Binder edits at the surface of a TfoX N-terminal domain

The binder covered a surface of a TfoX N-terminal domain-containing protein formed by short strands and neighbouring loops. Methionine and phenylalanine side chains gave this surface a hydrophobic middle, bordered by prolines and charged residues. Every structure and outcome described here was computed, and no binding was measured.

Target sequence: MEMPKASEQDKERFRRVVPDHPDVVVKPMFGNLGAFINGNMFAGLFGSTIGVKLSDADRNVLESSERTVPFGPAERPMGGYTGLPEVWNEEGDGDDTRARAWAEKALEYIATLPPKEPKARTPKARTPRAAAK

Starting binder sequence: DEEVDRIRDDFIEEAISQGIDDIDIVASYFVAELKRVVGGKLSKEDFRALVSIYSAKLIKRLEKRLEEKKKKKKKKKKKNN

The starting binder had three helices. The first lay against target Phe30, the second crossed target Met29, Phe46 and Arg76, and the third reached target Glu75. A script chose the edits, all in the binder, and each variant was compared with the template, meaning the best design up to that point.

1. Arg36 in the second helix, which had no steady contact with the target, was changed to Ile. The prediction was essentially unchanged, and the template was retained. Ile36 only grazed target Met3 and Lys5, which suggested that this peripheral position could lose its charge at little cost.

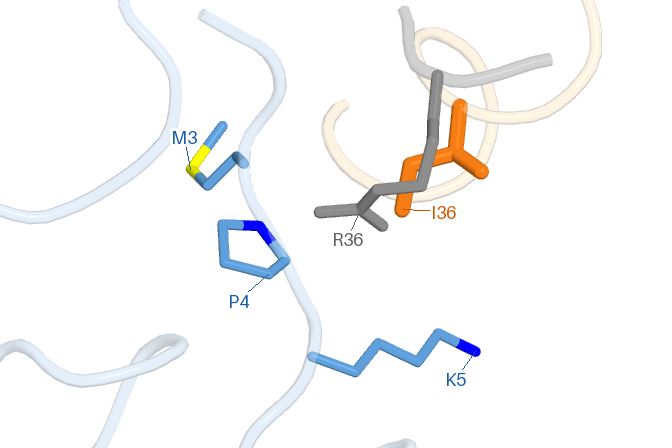
Arg36 to Ile beside target Met3, Pro4 and Lys5, with the old side chain gray, the new one orange and target residues blue. Dashes in these pictures mark polar contacts in a single prediction; the discussion ignores those that don't recur across predictions.

2. This variant combined Phe11 to Tyr with Glu33 to Ser. Phe11, in the first helix, had packed against target Met3 and Phe30, while Glu33, in the second, had brushed Met3. The pair came out behind in the prediction and was dropped. Tyr11 kept only Phe30, Ser33 grazed target Phe46, and the backbone hydrogen bond from binder Gly19 to target Lys27 disappeared. The added hydroxyl may have suited the hydrophobic site poorly, although either edit could have been responsible.

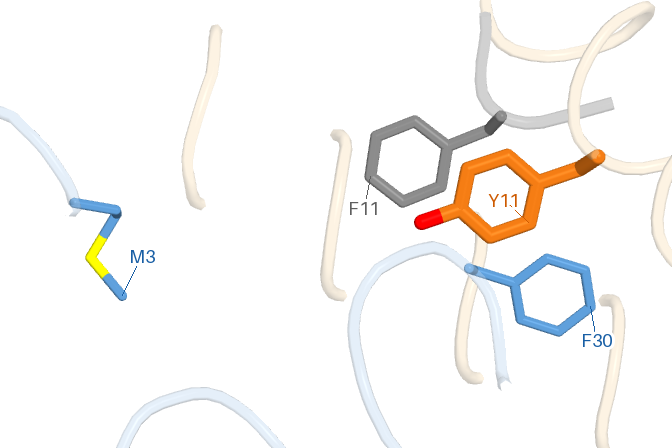
Phe11 to Tyr, with target Met3 and Phe30.

3. Gln18, which rested on target Pro28 at the end of the first helix, was changed to Asp. Predicted binding stayed about level, so the template stood. The shorter Asp barely reached target Lys27 and Pro28, implying that the original packing contributed little.

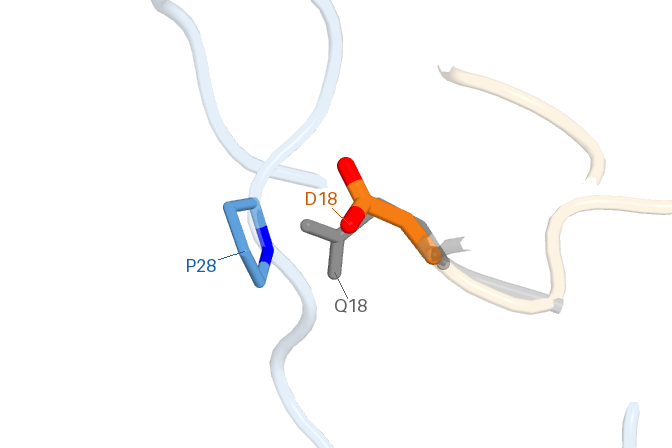
Gln18 to Asp, with target Pro28.

4. Val26 to Ala was paired with Ile59 to Tyr. From the second helix, Val26 had packed against target Phe30; from the third, Ile59 had just touched target Arg76. Together the edits were predicted to impair binding and were discarded. Neither new residue held a steady target contact, and binder Glu14, Gln18 and Gly19 lost interactions along target Lys27 to Phe30. Shrinking the valine plausibly loosened this region, but the tyrosine's share could not be separated.

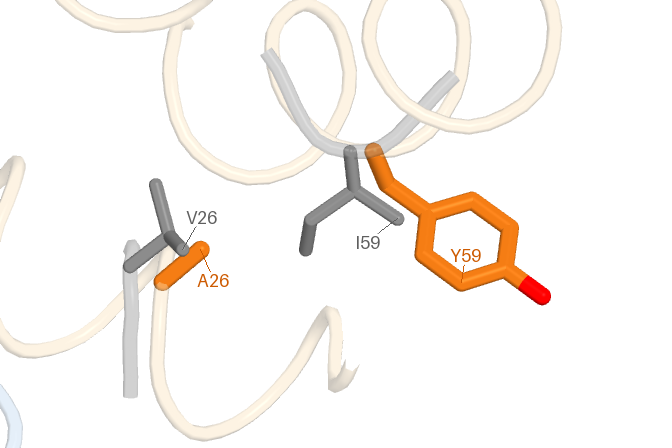
Val26 to Ala and Ile59 to Tyr, with the old binder laid onto the new pose and no target residue near enough to draw.

5. Phe11, the binder's contact with target Met3 and Phe30, was changed to Ile. This variant fell behind the template in the prediction and was set aside. Ile11 still met Phe30 but not Met3; binder Val26 also left Phe30, and binder Asp22 lost its salt bridge to target Lys116. Hydrophobicity alone was apparently insufficient, and the broad, flat ring probably fitted better than a branched chain.

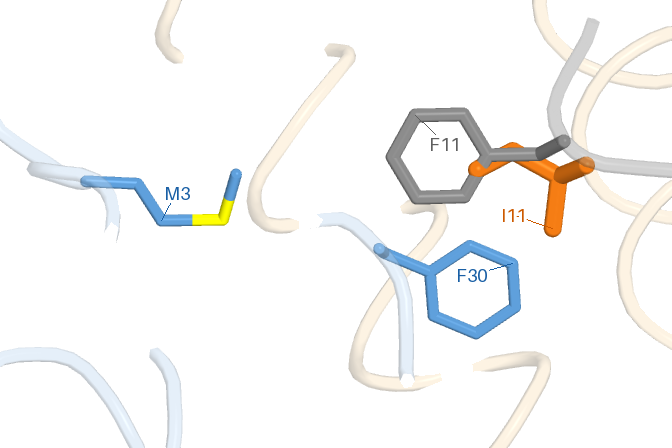
Phe11 to Ile, with target Met3 and Phe30.

6. Gly19 to Asn accompanied Lys79 to Leu. Gly19, in the loop after the first helix, had a backbone hydrogen bond to target Lys27, whereas Lys79, near the C-terminus, had no steady partner on the target. The variant came out ahead in the prediction and became the template. Asn19 preserved the bond, Leu79 stayed clear of the target, and binder Ile25 gained packing against target Met78. A subtly reshaped loop was one possible cause, but neither edit could be credited individually.

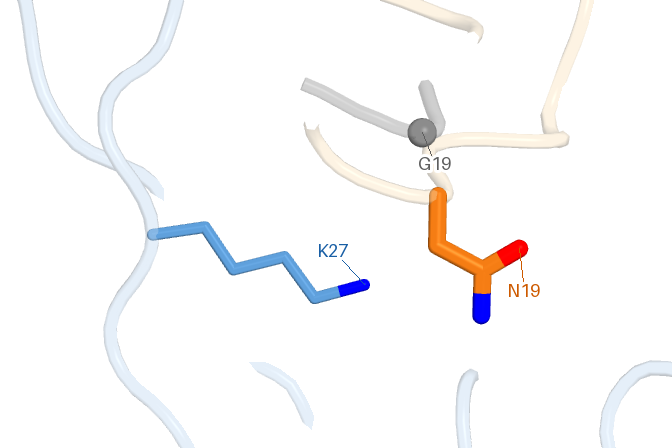
Gly19 to Asn, with target Lys27.

7. The second helix received Ala32 to Gln and Arg36 to Lys. Ala32 had packed against target Phe46 and Pro73, and in this template Arg36 lay near the like charge of target Lys5. The prediction placed the variant behind, and neither edit was kept. Gln32 met the same partners, while Lys36 grazed target Pro4. Since position 36 had tolerated Ile, crowding of a nonpolar site by the larger, polar Gln was the likelier explanation, though it was not tested alone.

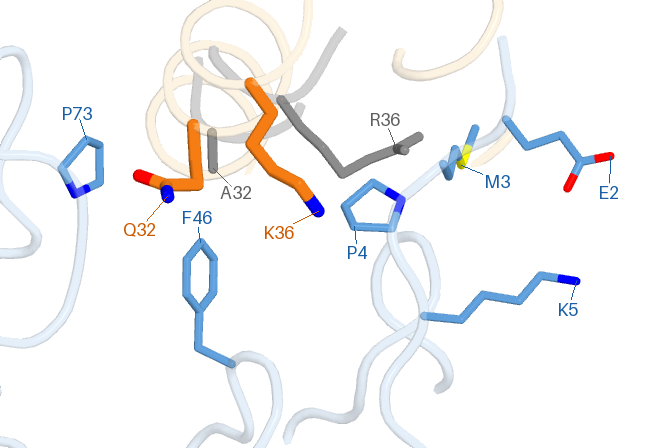
Ala32 to Gln and Arg36 to Lys, with target residues including Pro4, Lys5, Phe46 and Pro73.

8. Asn80, at the end of the third helix and without a steady target contact, was changed to His. The prediction hardly moved, leaving the template in place. His80 likewise made no lasting contact, consistent with a position outside the interface.

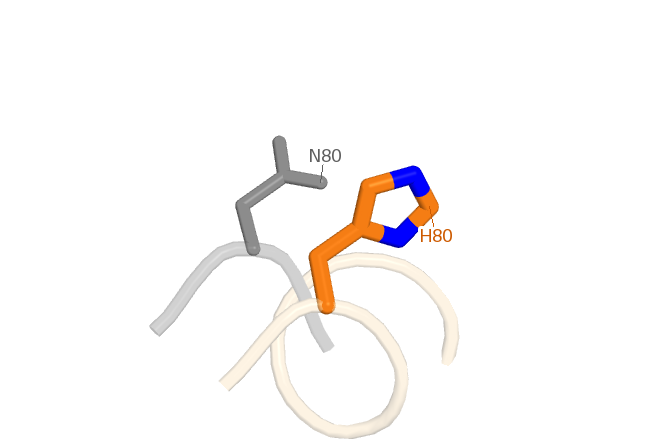
Asn80 to His, with the old binder laid onto the new pose and no target residue close enough to show.

9. Ser28 was changed to Asn. In the second helix, the serine had hydrogen-bonded to the backbone of target Arg76 and packed against target Met78. The edit was predicted to impair binding and was not adopted. Asn28 still touched Met78 and bonded to Arg76, though no longer to its backbone, and binder Ile25 and Tyr29 both lost Met78. The small hydroxyl probably allowed a close approach to this loop that the bulkier amide disturbed.

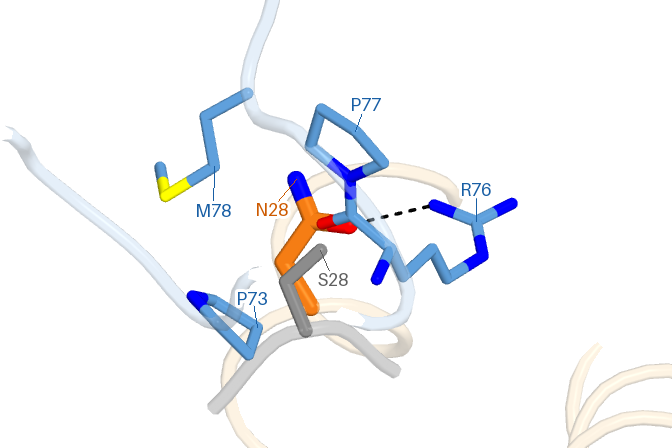
Ser28 to Asn, with target Pro73, Arg76, Pro77 and Met78.

10. Glu2, at the start of the binder's first helix, had no steady target contact and was changed to Pro. This edit was predicted to improve binding and was carried into the template. Pro2 made no steady contact either, so the interface offered no explanation. Proline is often favourable in the first turn of a helix and may have steadied the binder itself.

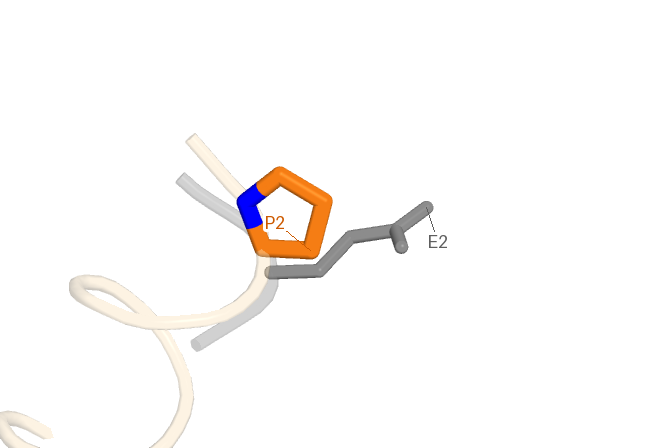
Glu2 to Pro, with no target residue within drawing range.

11. Asp22 to Glu was combined with Phe47 to Ala. The loop residue Asp22 had formed a salt bridge with target Lys116, and Phe47 in the third helix had leaned on target Glu75. The variant finished roughly level in the prediction and did not replace the template. Glu22 kept the bridge, packed against target Met41 and bonded to its backbone, while Ala47 lost contact. Gain and loss may have cancelled, or both may have been minor.

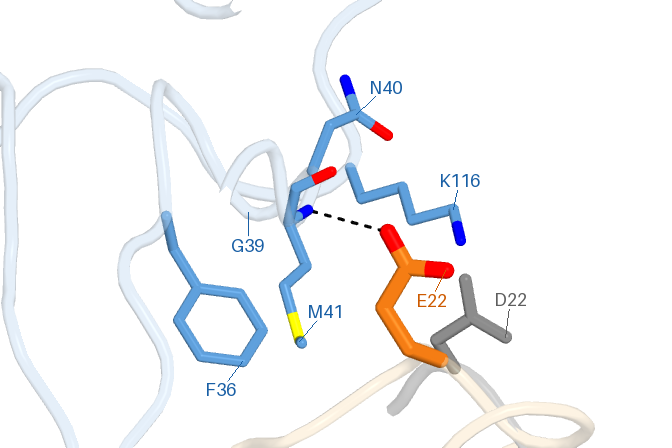
Asp22 to Glu, with target residues including Asn40, Met41 and Lys116.

12. Phe11 to Tyr and Val26 to Leu altered two residues that both packed against target Phe30. The variant came out far behind in the prediction and was rejected. Tyr11 stayed on Phe30, but Leu26 left it and only grazed target Met29, and binder Glu14 lost its hydrogen bond to the Phe30 backbone. Enlarging both residues probably distorted the fit around that ring, in proportions that remained unknown.

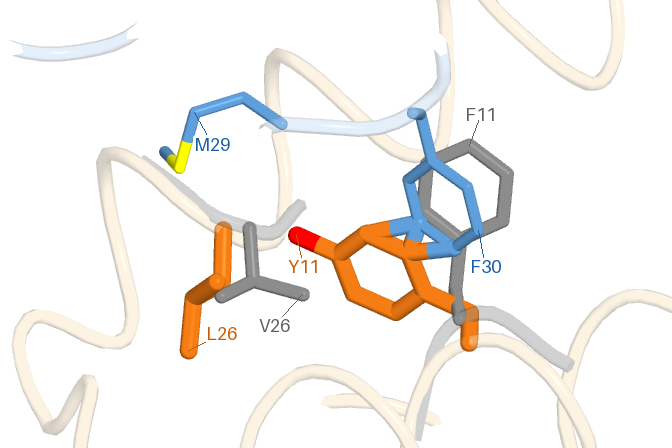
Phe11 to Tyr and Val26 to Leu, with target Met29 and Phe30.

13. The next edits were Glu14 to Asp and Asp21 to Glu. Glu14 had packed against target Phe30 and bonded to its backbone; Asp21, in the loop, had bridged to target Lys116 while lying near target Glu117. Binding was predicted to suffer, and the template was kept. Asp14 retained the packing without the hydrogen bond, and Glu21 lost the salt bridge but remained near the like-charged Glu117. Both charges were conserved, so side-chain reach seemed to matter at one or both positions.

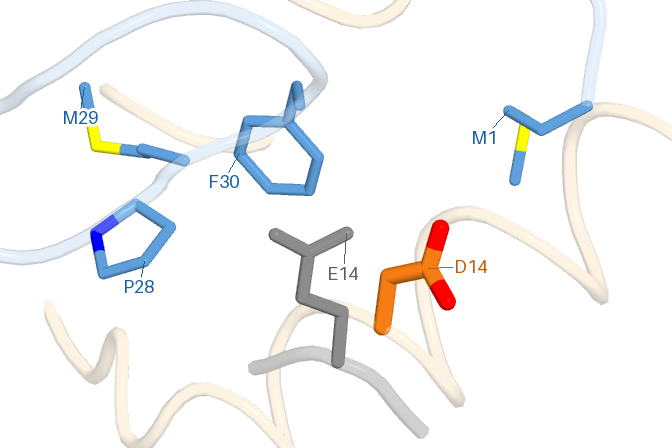
Glu14 to Asp, with target Met1, Pro28, Met29 and Phe30.

14. Val26, which packed against target Phe30, was changed to Ala, this time alone. The prediction put the variant behind, and the valine stayed. Ala26 scarcely touched Phe30. Binder Ala15 and Ile20 gained contact with the ring, but binder Glu14 and Gln18 lost hydrogen bonds to target Phe30 and Lys27, respectively. Valine therefore appeared to supply the right bulk to keep this segment in register.

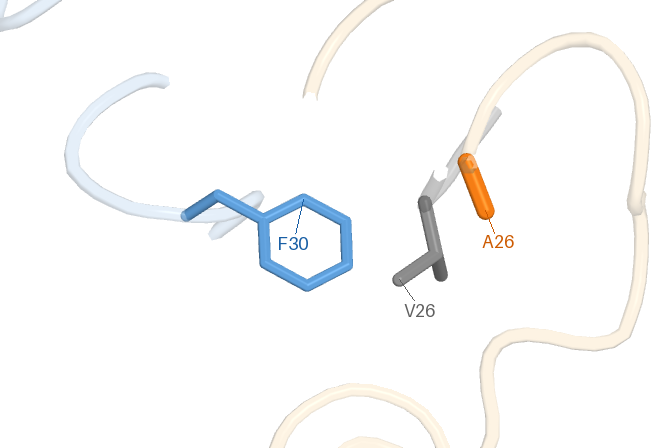
Val26 to Ala, with target Phe30.

15. Phe11 to Gly was made with Ile20 to Leu. Phe11 had lain against target Phe30, and the loop residue Ile20 against target Met29. The pair was predicted to impair binding severely and was discarded. Leu20 kept Met29, but Gly11 barely met Phe30, binder Glu14 lost both its packing and its bond there, and binder Asn19 released target Lys27. Removing the ring, and placing flexible glycine within a helix, was the more probable cause, although Leu20 could have contributed.

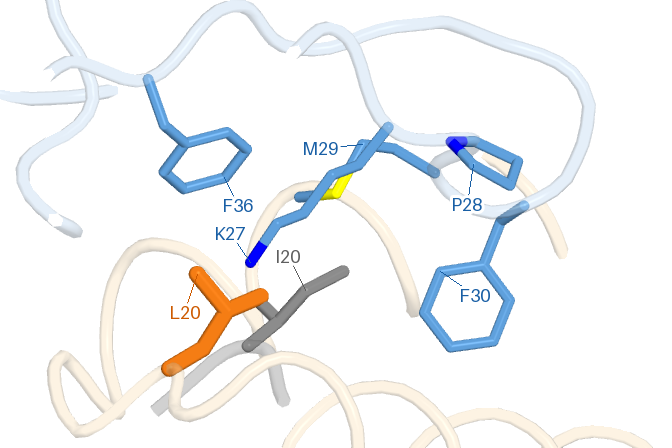
Ile20 to Leu, with target Lys27, Pro28, Met29, Phe30 and Phe36.

16. Ala32 to Gly was joined by Arg48 to Asp. Ala32 had packed against target Phe46 and Pro73, and Arg48 in the third helix had lightly touched target Glu75. In the prediction the variant came out ahead, and both edits entered the template. Gly32 only brushed its former partners, Asp48 sat near the like charge of Glu75, and binder Ala15 and Ile20 gained packing against target Phe30. Neither local change looked favourable in itself. Losing the methyl group may have let the binder settle more closely, but the edits were not separated.

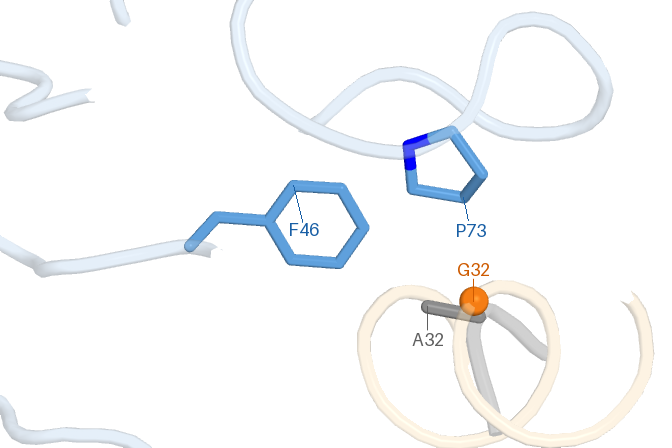
Ala32 to Gly, with target Phe46 and Pro73.

17. Asn80, still without a steady target contact, was changed to His on the updated template. Predicted binding was much the same, and the edit was not retained. His80 again found no lasting partner, supporting the view that this position mattered little.

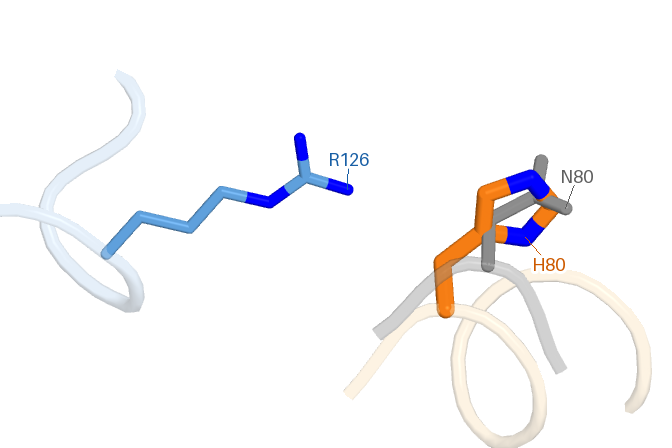
Asn80 to His, with target Arg126.

The best design was variant 16, which carried Glu2 to Pro, Gly19 to Asn, Ala32 to Gly, Arg48 to Asp and Lys79 to Leu. It came out far ahead of the starting binder in the prediction, with a confidently modelled interface in which Asn19 also hydrogen-bonded to target Glu117.

Final binder sequence: DPEVDRIRDDFIEEAISQNIDDIDIVASYFVGELKRVVGGKLSKEDFDALVSIYSAKLIKRLEKRLEEKKKKKKKKKKLNN

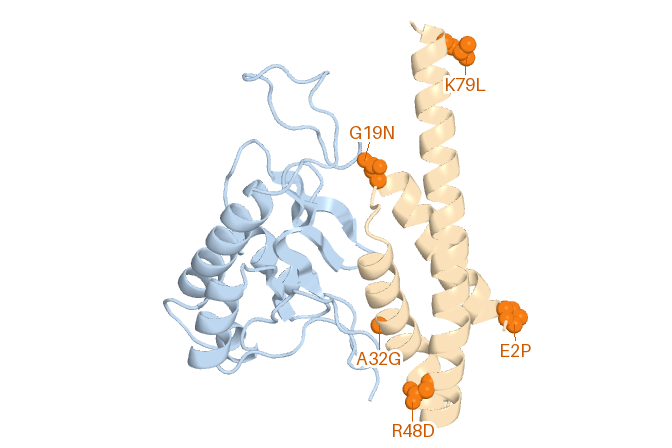
The final complex, with the target pale blue, the binder pale orange and side chains differing from the start as orange spheres.

The predictions favoured a close hydrophobic fit around target Phe30, provided by binder Phe11 and Val26 with support from Ala15 and Ile20. Every variant that replaced Phe11 or Val26 fell behind, whether the replacement was larger or smaller. Binder Tyr29 spanned target Met29, Phe30, Asn32, Phe46 and Met78 and bonded to the Leu45 backbone, while binder Ile25 covered target Met41 and Tyr81. These two appeared central, although neither was edited.

Around this core, the predictions favoured polar side chains of suitable reach: binder Glu14 for the backbone of target Phe30, Asp21 for target Lys116 and the small Ser28 for the backbone of target Arg76. Binder Asp24 and Lys35, both untested, supplied salt bridges to target Arg76 and Glu75. Position 32 seemed best kept very small, while positions 18, 36 and 80 tolerated some change. On this computed evidence, the things to avoid were resizing the residues that held target Phe30, adding bulk at binder positions 28 and 32, and assuming that Asp and Glu were interchangeable.